Recognition of the UBX domain-containing protein 2B SEP domain by an antibody Fv

The target is the SEP domain of human UBX domain-containing protein 2B.

Target sequence: DVQILLKLWSNGFSLDDGELRPYNEPTNAQFLESVKRGEIPLELQRLVHGGQVNLDMEDHQDQEYI

Starting Fv: VH: QVQLQESGAGLVKPSETLSLTCGVAGGSISSHAWSWIRQPPGKGLEWIGEIDHSGSTNYNPSLKSRVTISVDTSKSQFSLKLSSVTAADTAVYYCARLTRYGSLLLYFGYWGQGTLVTVSS VL: DIQMTQSPSILSASVGDRVTITCRASQSIGYDLAWYQQKPGKAPTLVIYDFFRLRSGVPSRFSGTESGTEFTLTISSLQPDDFATYYCQQHYSYPWTFGQGTKLEIK

Folding the sequences together gives this model.
Amino acid sequence: DVQILLKLWSNGFSLDDGELRPYNEPTNAQFLESVKRGEIPLELQRLVHGGQVNLDMEDHQDQEYI
Amino acid sequence: QVQLQESGAGLVKPSETLSLTCGVAGGSISSHAWSWIRQPPGKGLEWIGEIDHSGSTNYNPSLKSRVTISVDTSKSQFSLKLSSVTAADTAVYYCARLTRYGSLLLYFGYWGQGTLVTVSS
Amino acid sequence: DIQMTQSPSILSASVGDRVTITCRASQSIGYDLAWYQQKPGKAPTLVIYDFFRLRSGVPSRFSGTESGTEFTLTISSLQPDDFATYYCQQHYSYPWTFGQGTKLEIK
Repeated sequence: DVQILLKLWSNGFSLDDGELRPYNEPTNAQFLESVKRGEIPLELQRLVHGGQVNLDMEDHQDQEYI
Repeated sequence: QVQLQESGAGLVKPSETLSLTCGVAGGSISSHAWSWIRQPPGKGLEWIGEIDHSGSTNYNPSLKSRVTISVDTSKSQFSLKLSSVTAADTAVYYCARLTRYGSLLLYFGYWGQGTLVTVSS
Repeated sequence: DIQMTQSPSILSASVGDRVTITCRASQSIGYDLAWYQQKPGKAPTLVIYDFFRLRSGVPSRFSGTESGTEFTLTISSLQPDDFATYYCQQHYSYPWTFGQGTKLEIK
């Protein structure tokens, strides 16, 4: 099982120590819509090659990703 | 911003051990995964190995018998030891931070500036 | 080991040209490909991850596409800052491997 932390910033989100994903990009919006529906985004399902993903959220929306 | 810097001897004698340290500034060392990559002069990139946030290592099979990567969290450093070097180990050595999604290690987002190590008698 | 084969080895082009660099994997790697730019005497820098996603700060003239095991980096209007060597890298399975590089030179 892969444990991933979704960090929400004022200017986008990141996954663990990954790159900033701006909110207004269509594929990033699709990612977040899946999360809102309680679903694992297809992007992550692909990365784990049939494994399990647990996605937790962490609120940093009072901060910019730098 | 995270910054990485390699240090160590630039000249190593054949059969001896190459030893490099990467200093990590501007971020925590213990929550990330770290890698060494090398580039012989005028040639391409070769992944040497990595150490993840739990201390688990993975090494390129071509080098595995000679490689040790370790972390010193109290000094914000990680290191490379490559034993029994020959002239073929002459290269620019880079330290890098891997992008990590949980236990998955992906690609190299942050690199040190590199240090040339020459193996010469 | 997954072999990554880049073409061409050297590409000569002029400012303003559209250029493409190709990277072929020896087996399926899904979307697990990154592109790096390296200028002489400098470390590589990440340009594209997940085969198509631009790193923050990378100009929009860069793009990446995929067709099966073939991945393409495109620069739509070449600028002076783009002359460099480009490497692809797979992160599908160990060991991580890079392409041999494509040197992009001014014509």

The site comprises an acidic loop (Asp16, Asp17, Glu19), a polar patch (Arg21, Thr27, Asn28), hydrophobic strand residues (Val2, Ile4, Leu15), and a helix bearing Glu43, Arg46 and Leu47, with His49 just beyond. Binder residues are marked VH or VL, and unmarked residues belong to the target. Numbering is sequential along each chain and follows no antibody scheme.

All structures and binding effects are computed, not measured, and may be mistaken. Each candidate is made from the best design so far, the parent, and compared with it.

1. Predicted binding verdict for VH H53R + VH T99V + VL G30D: improved. In CDR-H3, VH Thr99 only grazes Asp17 and Gly18, whereas valine, similar in shape but lacking the hydroxyl, rests against Asp17. Its neighbour VH Arg100 gains a salt bridge to Asp16. VL Asp30 brings a negative charge near Arg46, while VH Arg53 makes no lasting contact. The credit cannot be divided, and all three mutations pass into the new parent.

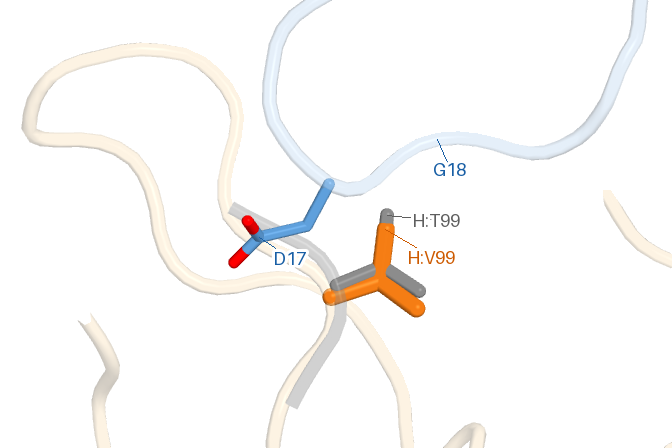
VH T99V beside Asp17 and Gly18, with the old side chain gray, the new one orange and target residues blue. Here and below, any dashes link polar atoms that lie close in one sampled model; some don't hold up in repeat predictions, and the text doesn't count them.

2. The VL R53Y candidate's modelled grip is far looser than the parent's. This CDR-L2 arginine, although close to the like-charged Arg21, forms salt bridges with Glu25 and Glu43 and hydrogen bonds with Thr27 and Asn28. Tyrosine instead lies against Thr27 and Glu43 and hydrogen-bonds to Arg46, and the pose shifts. A neutral ring apparently cannot replace the arginine's polar network. The parent stands.

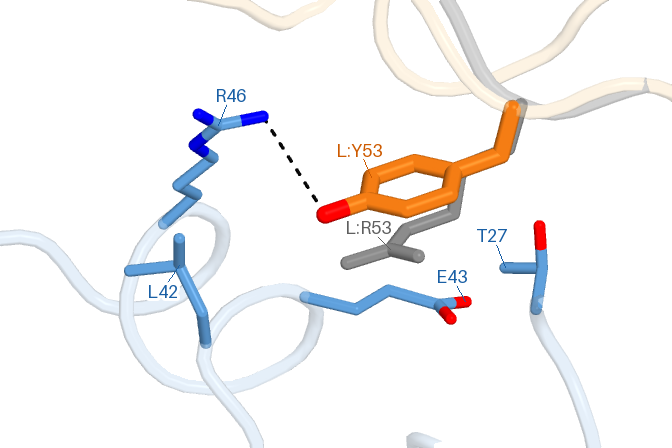
VL R53Y with Thr27, Leu42, Glu43 and Arg46, the old binder overlaid on the new pose.

3. Given VH I29V + VL D50Y + VL S56Y, binding is expected to improve slightly. VL Asp50 holds a negative charge near Glu43. Tyrosine removes that likely repulsion, packs against Glu43 and Leu47, and hydrogen-bonds to their backbone. Also in CDR-L2, VL Tyr56 reaches Leu20 and Pro22, where serine merely brushes Glu19. VH residue 29 stays off the interface. VL Arg53 loses its bonds to Glu25 and Asn28, perhaps limiting the gain. This candidate becomes the parent.

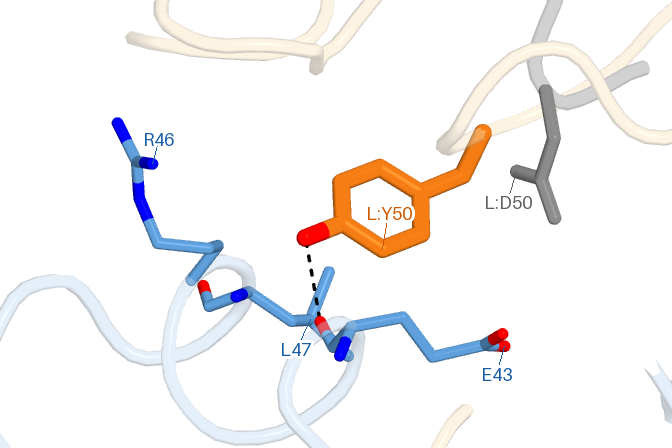
VL D50Y with Glu43, Arg46 and Leu47.

4. Predicted binding verdict for VH H32Y + VH R100Y + VL Y31D: greatly worsened. In the parent, VH His32 hydrogen-bonds to Asp17, VH Arg100 forms salt bridges with Asp16 and Asp17, and VL Tyr31 leans on Arg46. The candidate cannot be placed reliably, so its contacts are unknown. Removing partners of the acidic loop is a plausible cause, and the mutations are dropped.

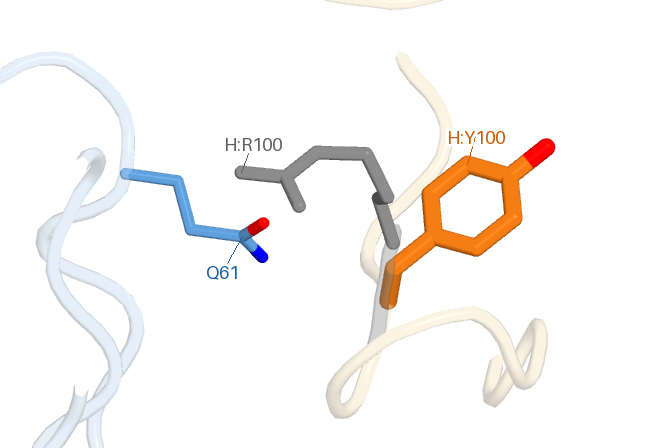
VH R100Y with Gln61, the old binder overlaid on the new pose.

5. With VH V99N + VL D30G + VL Y56S, the computed grip is much looser than before. The mutations remove side chains from three parts of the interface: valine on Asp17, aspartate paired with Arg46, and tyrosine on Leu20 and Pro22. No trustworthy arrangement of the complex emerges to show which loss matters most. The parent is retained.

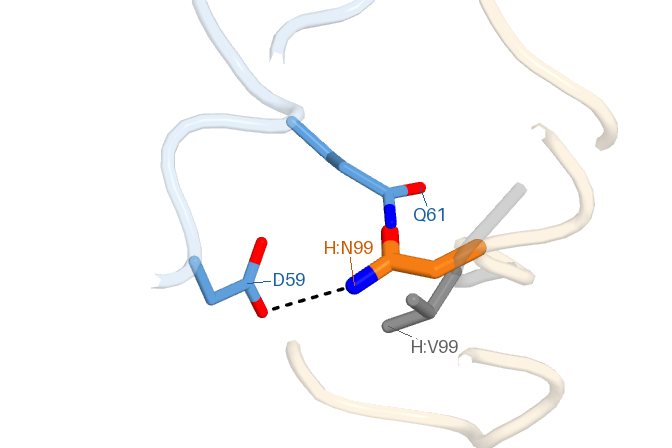
VH V99N with Asp59 and Gln61, the old binder overlaid on the new pose.

6. Given VH L104I + VH G109D, stronger binding is expected. Both positions lie in CDR-H3. VH Ile104 keeps leucine's contacts with Val2 and Leu47 and adds Val48, so its different branching may suit this hydrophobic patch. VH residue 109 has no steady contact before or after, although an indirect contribution is possible. Elsewhere, VL Tyr49 gains a hydrogen bond to Glu19 and VL Arg53 regains Asn28. Both mutations are carried forward.

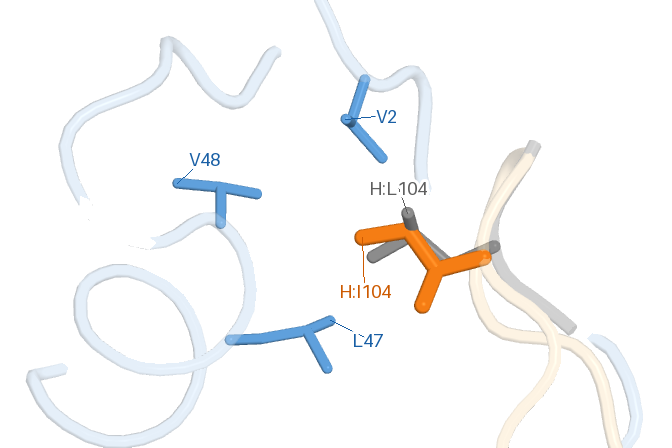
VH L104I with Val2, Leu47 and Val48.

7. Predicted binding verdict for VH I104L + VL D30G: greatly worsened. Leucine gives up Val48, and glycine in CDR-L1 abandons both the Arg46 salt bridge and the packing on His49. VH Arg100 also loses its bridge to Asp16. Poorer hydrophobic fit and lost charge pairing may both contribute, and neither reversion is kept.

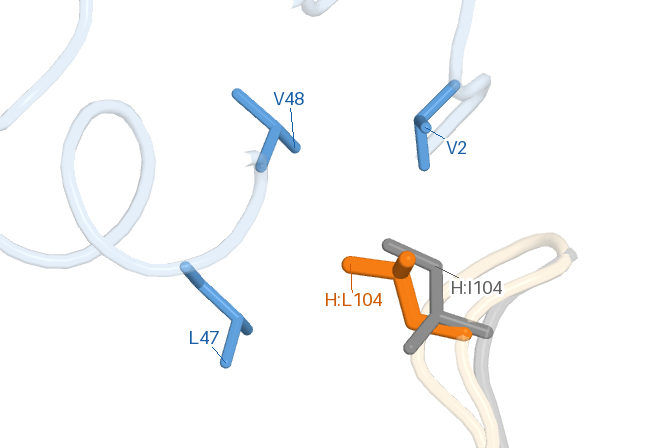
VH I104L with Val2, Leu47 and Val48.

8. The VL D30G + VL Y50D + VL Y56S candidate's modelled grip is looser than the parent's. The Arg46 salt bridge disappears, and a carboxylate again faces Glu43 in place of a well-packed ring. VL Ser56 preserves a backbone hydrogen bond to Glu19 but does not cover Leu20 and Pro22. The three parental side chains appear useful as a group, and they stay.

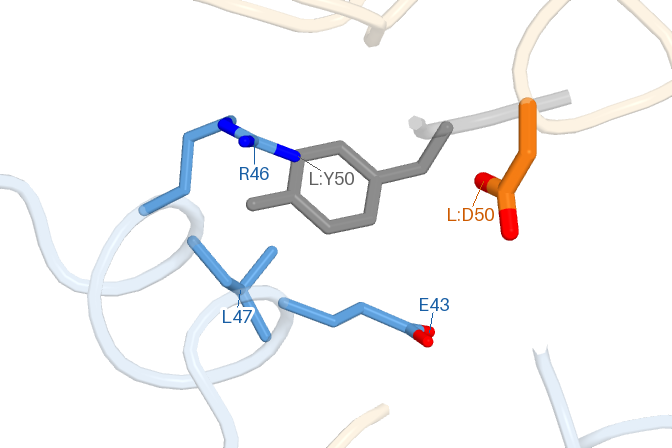
VL Y50D with Glu43, Arg46 and Leu47.

9. Given VH D52N, binding is expected to diminish slightly. Neither the acid nor the amide at this CDR-H2 position makes a steady contact with the target. VH Arg53 gains a salt bridge to Asp17 while VH Arg100 loses one to Asp16, an exchange that does not clearly explain the result. The parent is unchanged.

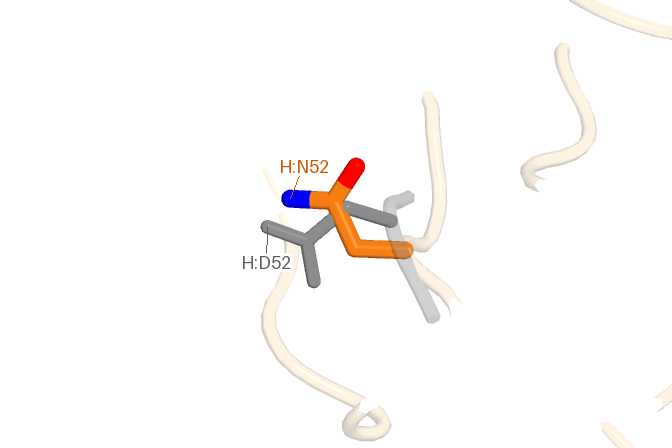
VH D52N, with no target residue close enough to be drawn.

10. Predicted binding verdict for VH L98K + VH R100Y + VL Y31D: worsened. VH Tyr100 only skims Asp16, forfeiting arginine's salt bridges and backbone hydrogen bonds at the acidic loop. VH Lys98, despite its favorable charge, loses even leucine's faint contact with Asp17. VL Asp31 trades packing on Arg46 for a salt bridge. Losses at the loop probably outweigh that new pair, though no mutation is isolated. None is adopted.

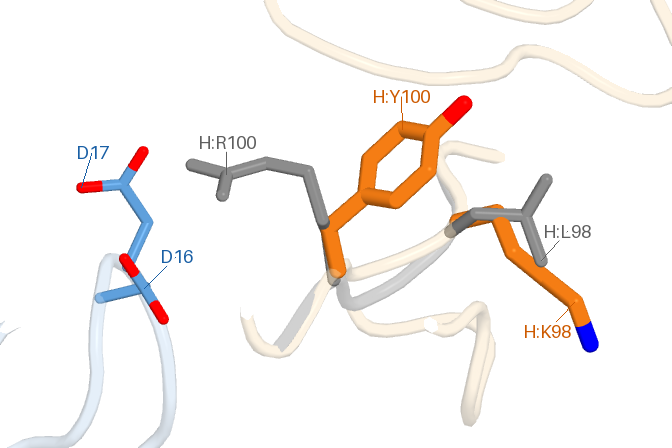
VH R100Y + VH L98K with Asp16 and Asp17.

11. The VH L105P candidate's computed grip is slightly tighter than before. Neither residue makes a lasting target contact. VH Arg53 gains a bridge to Asp17 and VH Arg100 releases Asp16, just as in candidate 9, so these contacts do not account for the gain. Proline may restrain CDR-H3 in a useful shape, but that is conjecture. This becomes the parent.

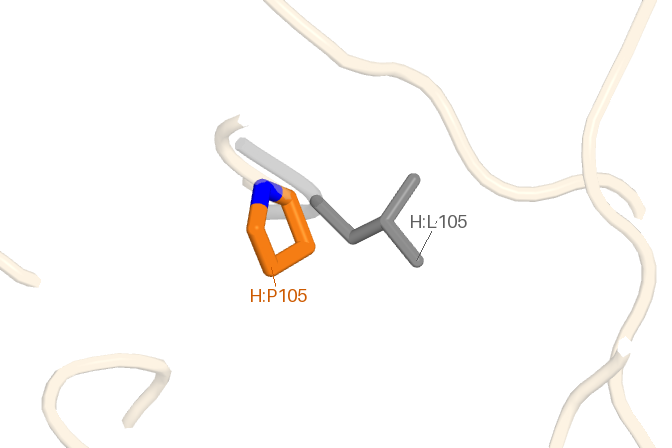
VH L105P, with no target residue close enough to be drawn.

12. Given VH V99N + VH S103F + VL Y50M, much weaker binding is expected. VH Phe103 packs on Val2, which serine hardly reaches, but VH Asn99 keeps only a glancing contact with Asp17 and Gly18, and VH Arg100 loses its backbone bonds to Asp17. VL Met50 retains Leu47 but, lacking a hydroxyl, drops the hydrogen bonds to the helix. The added hydrophobic contact seems poor compensation, and the parent stands.

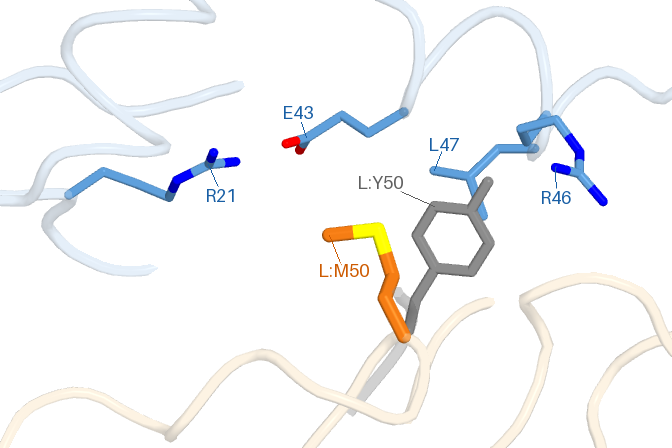
VL Y50M with Arg21, Glu43, Arg46 and Leu47.

13. Predicted binding verdict for VL R53Y in the present parent: worsened. Tyrosine hydrogen-bonds to Arg21 and Glu43 and removes the like-charge pairing, yet sacrifices the hydrogen bonds to Thr27 and Asn28. VL Phe51 also loses contact with Leu42 and Glu43. Candidate 2 loses the same hydrogen bonds, suggesting that they are part of arginine's value. Arginine is retained.

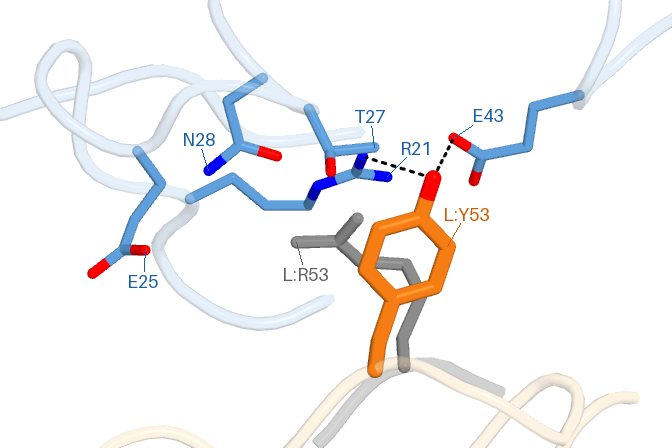
VL R53Y with Arg21, Glu25, Thr27, Asn28 and Glu43.

14. With VH V99K + VL Y49R, the modelled grip is far looser than before. In the parent, VH Val99 sits against Asp17, and the framework residue VL Tyr49 both packs on and hydrogen-bonds to Glu19. Positive charges might seem suited to these acids, but the candidate has no dependable pose. The long side chains may fit poorly here, and both are rejected.

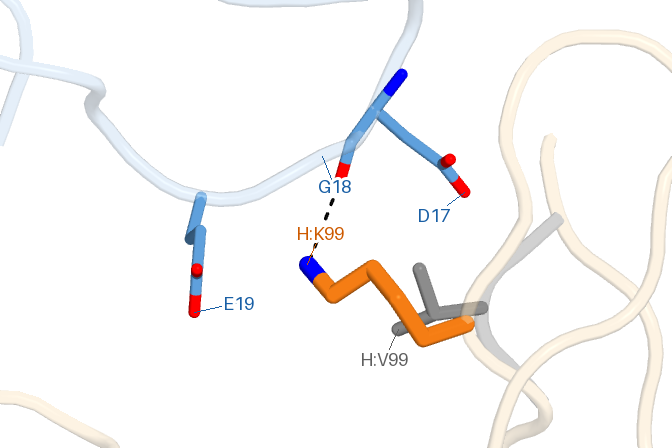
VH V99K with Asp17, Gly18 and Glu19.

The best design is candidate 11, predicted to bind far better than the starting Fv through a confidently modelled interface. It carries I29V + H53R + T99V + L104I + L105P + G109D in VH and G30D + D50Y + S56Y in VL.

Final Fv: VH: QVQLQESGAGLVKPSETLSLTCGVAGGSVSSHAWSWIRQPPGKGLEWIGEIDRSGSTNYNPSLKSRVTISVDTSKSQFSLKLSSVTAADTAVYYCARLVRYGSIPLYFDYWGQGTLVTVSS VL: DIQMTQSPSILSASVGDRVTITCRASQSIDYDLAWYQQKPGKAPTLVIYYFFRLRYGVPSRFSGTESGTEFTLTISSLQPDDFATYYCQQHYSYPWTFGQGTKLEIK

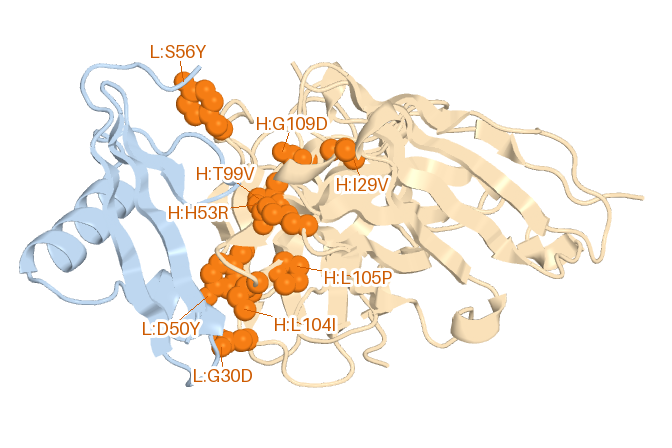
The final complex, with the target pale blue, the binder pale orange and side chains that differ from the start as orange spheres.

At the acidic loop, the predictions favor a compact valine at VH 99, arginine at VH 100 with its backbone bonded to Asp17, and tyrosine at VL 49 against Glu19. Around Val2, Leu15 and Leu47 they favor the hydrophobic packing of VH Tyr101 and VH Ile104. The helix appears to suit an acid at VL 30 opposite Arg46 and a hydrogen-bonding ring at VL 50, while VL Tyr56 covers Leu20 and Pro22. These preferences rest on contacts and grouped mutations. Single mutations support arginine over tyrosine at VL 53 and, slightly, VH Pro105 and VH Asp52.

The predictions argue against an acid at VL 50 beside Glu43, glycine at VL 30, asparagine or lysine at VH 99, and tyrosine in place of VH Arg100 or VL Arg53. Complementary charge seems to help this interface only where shape and existing hydrogen bonds are also respected.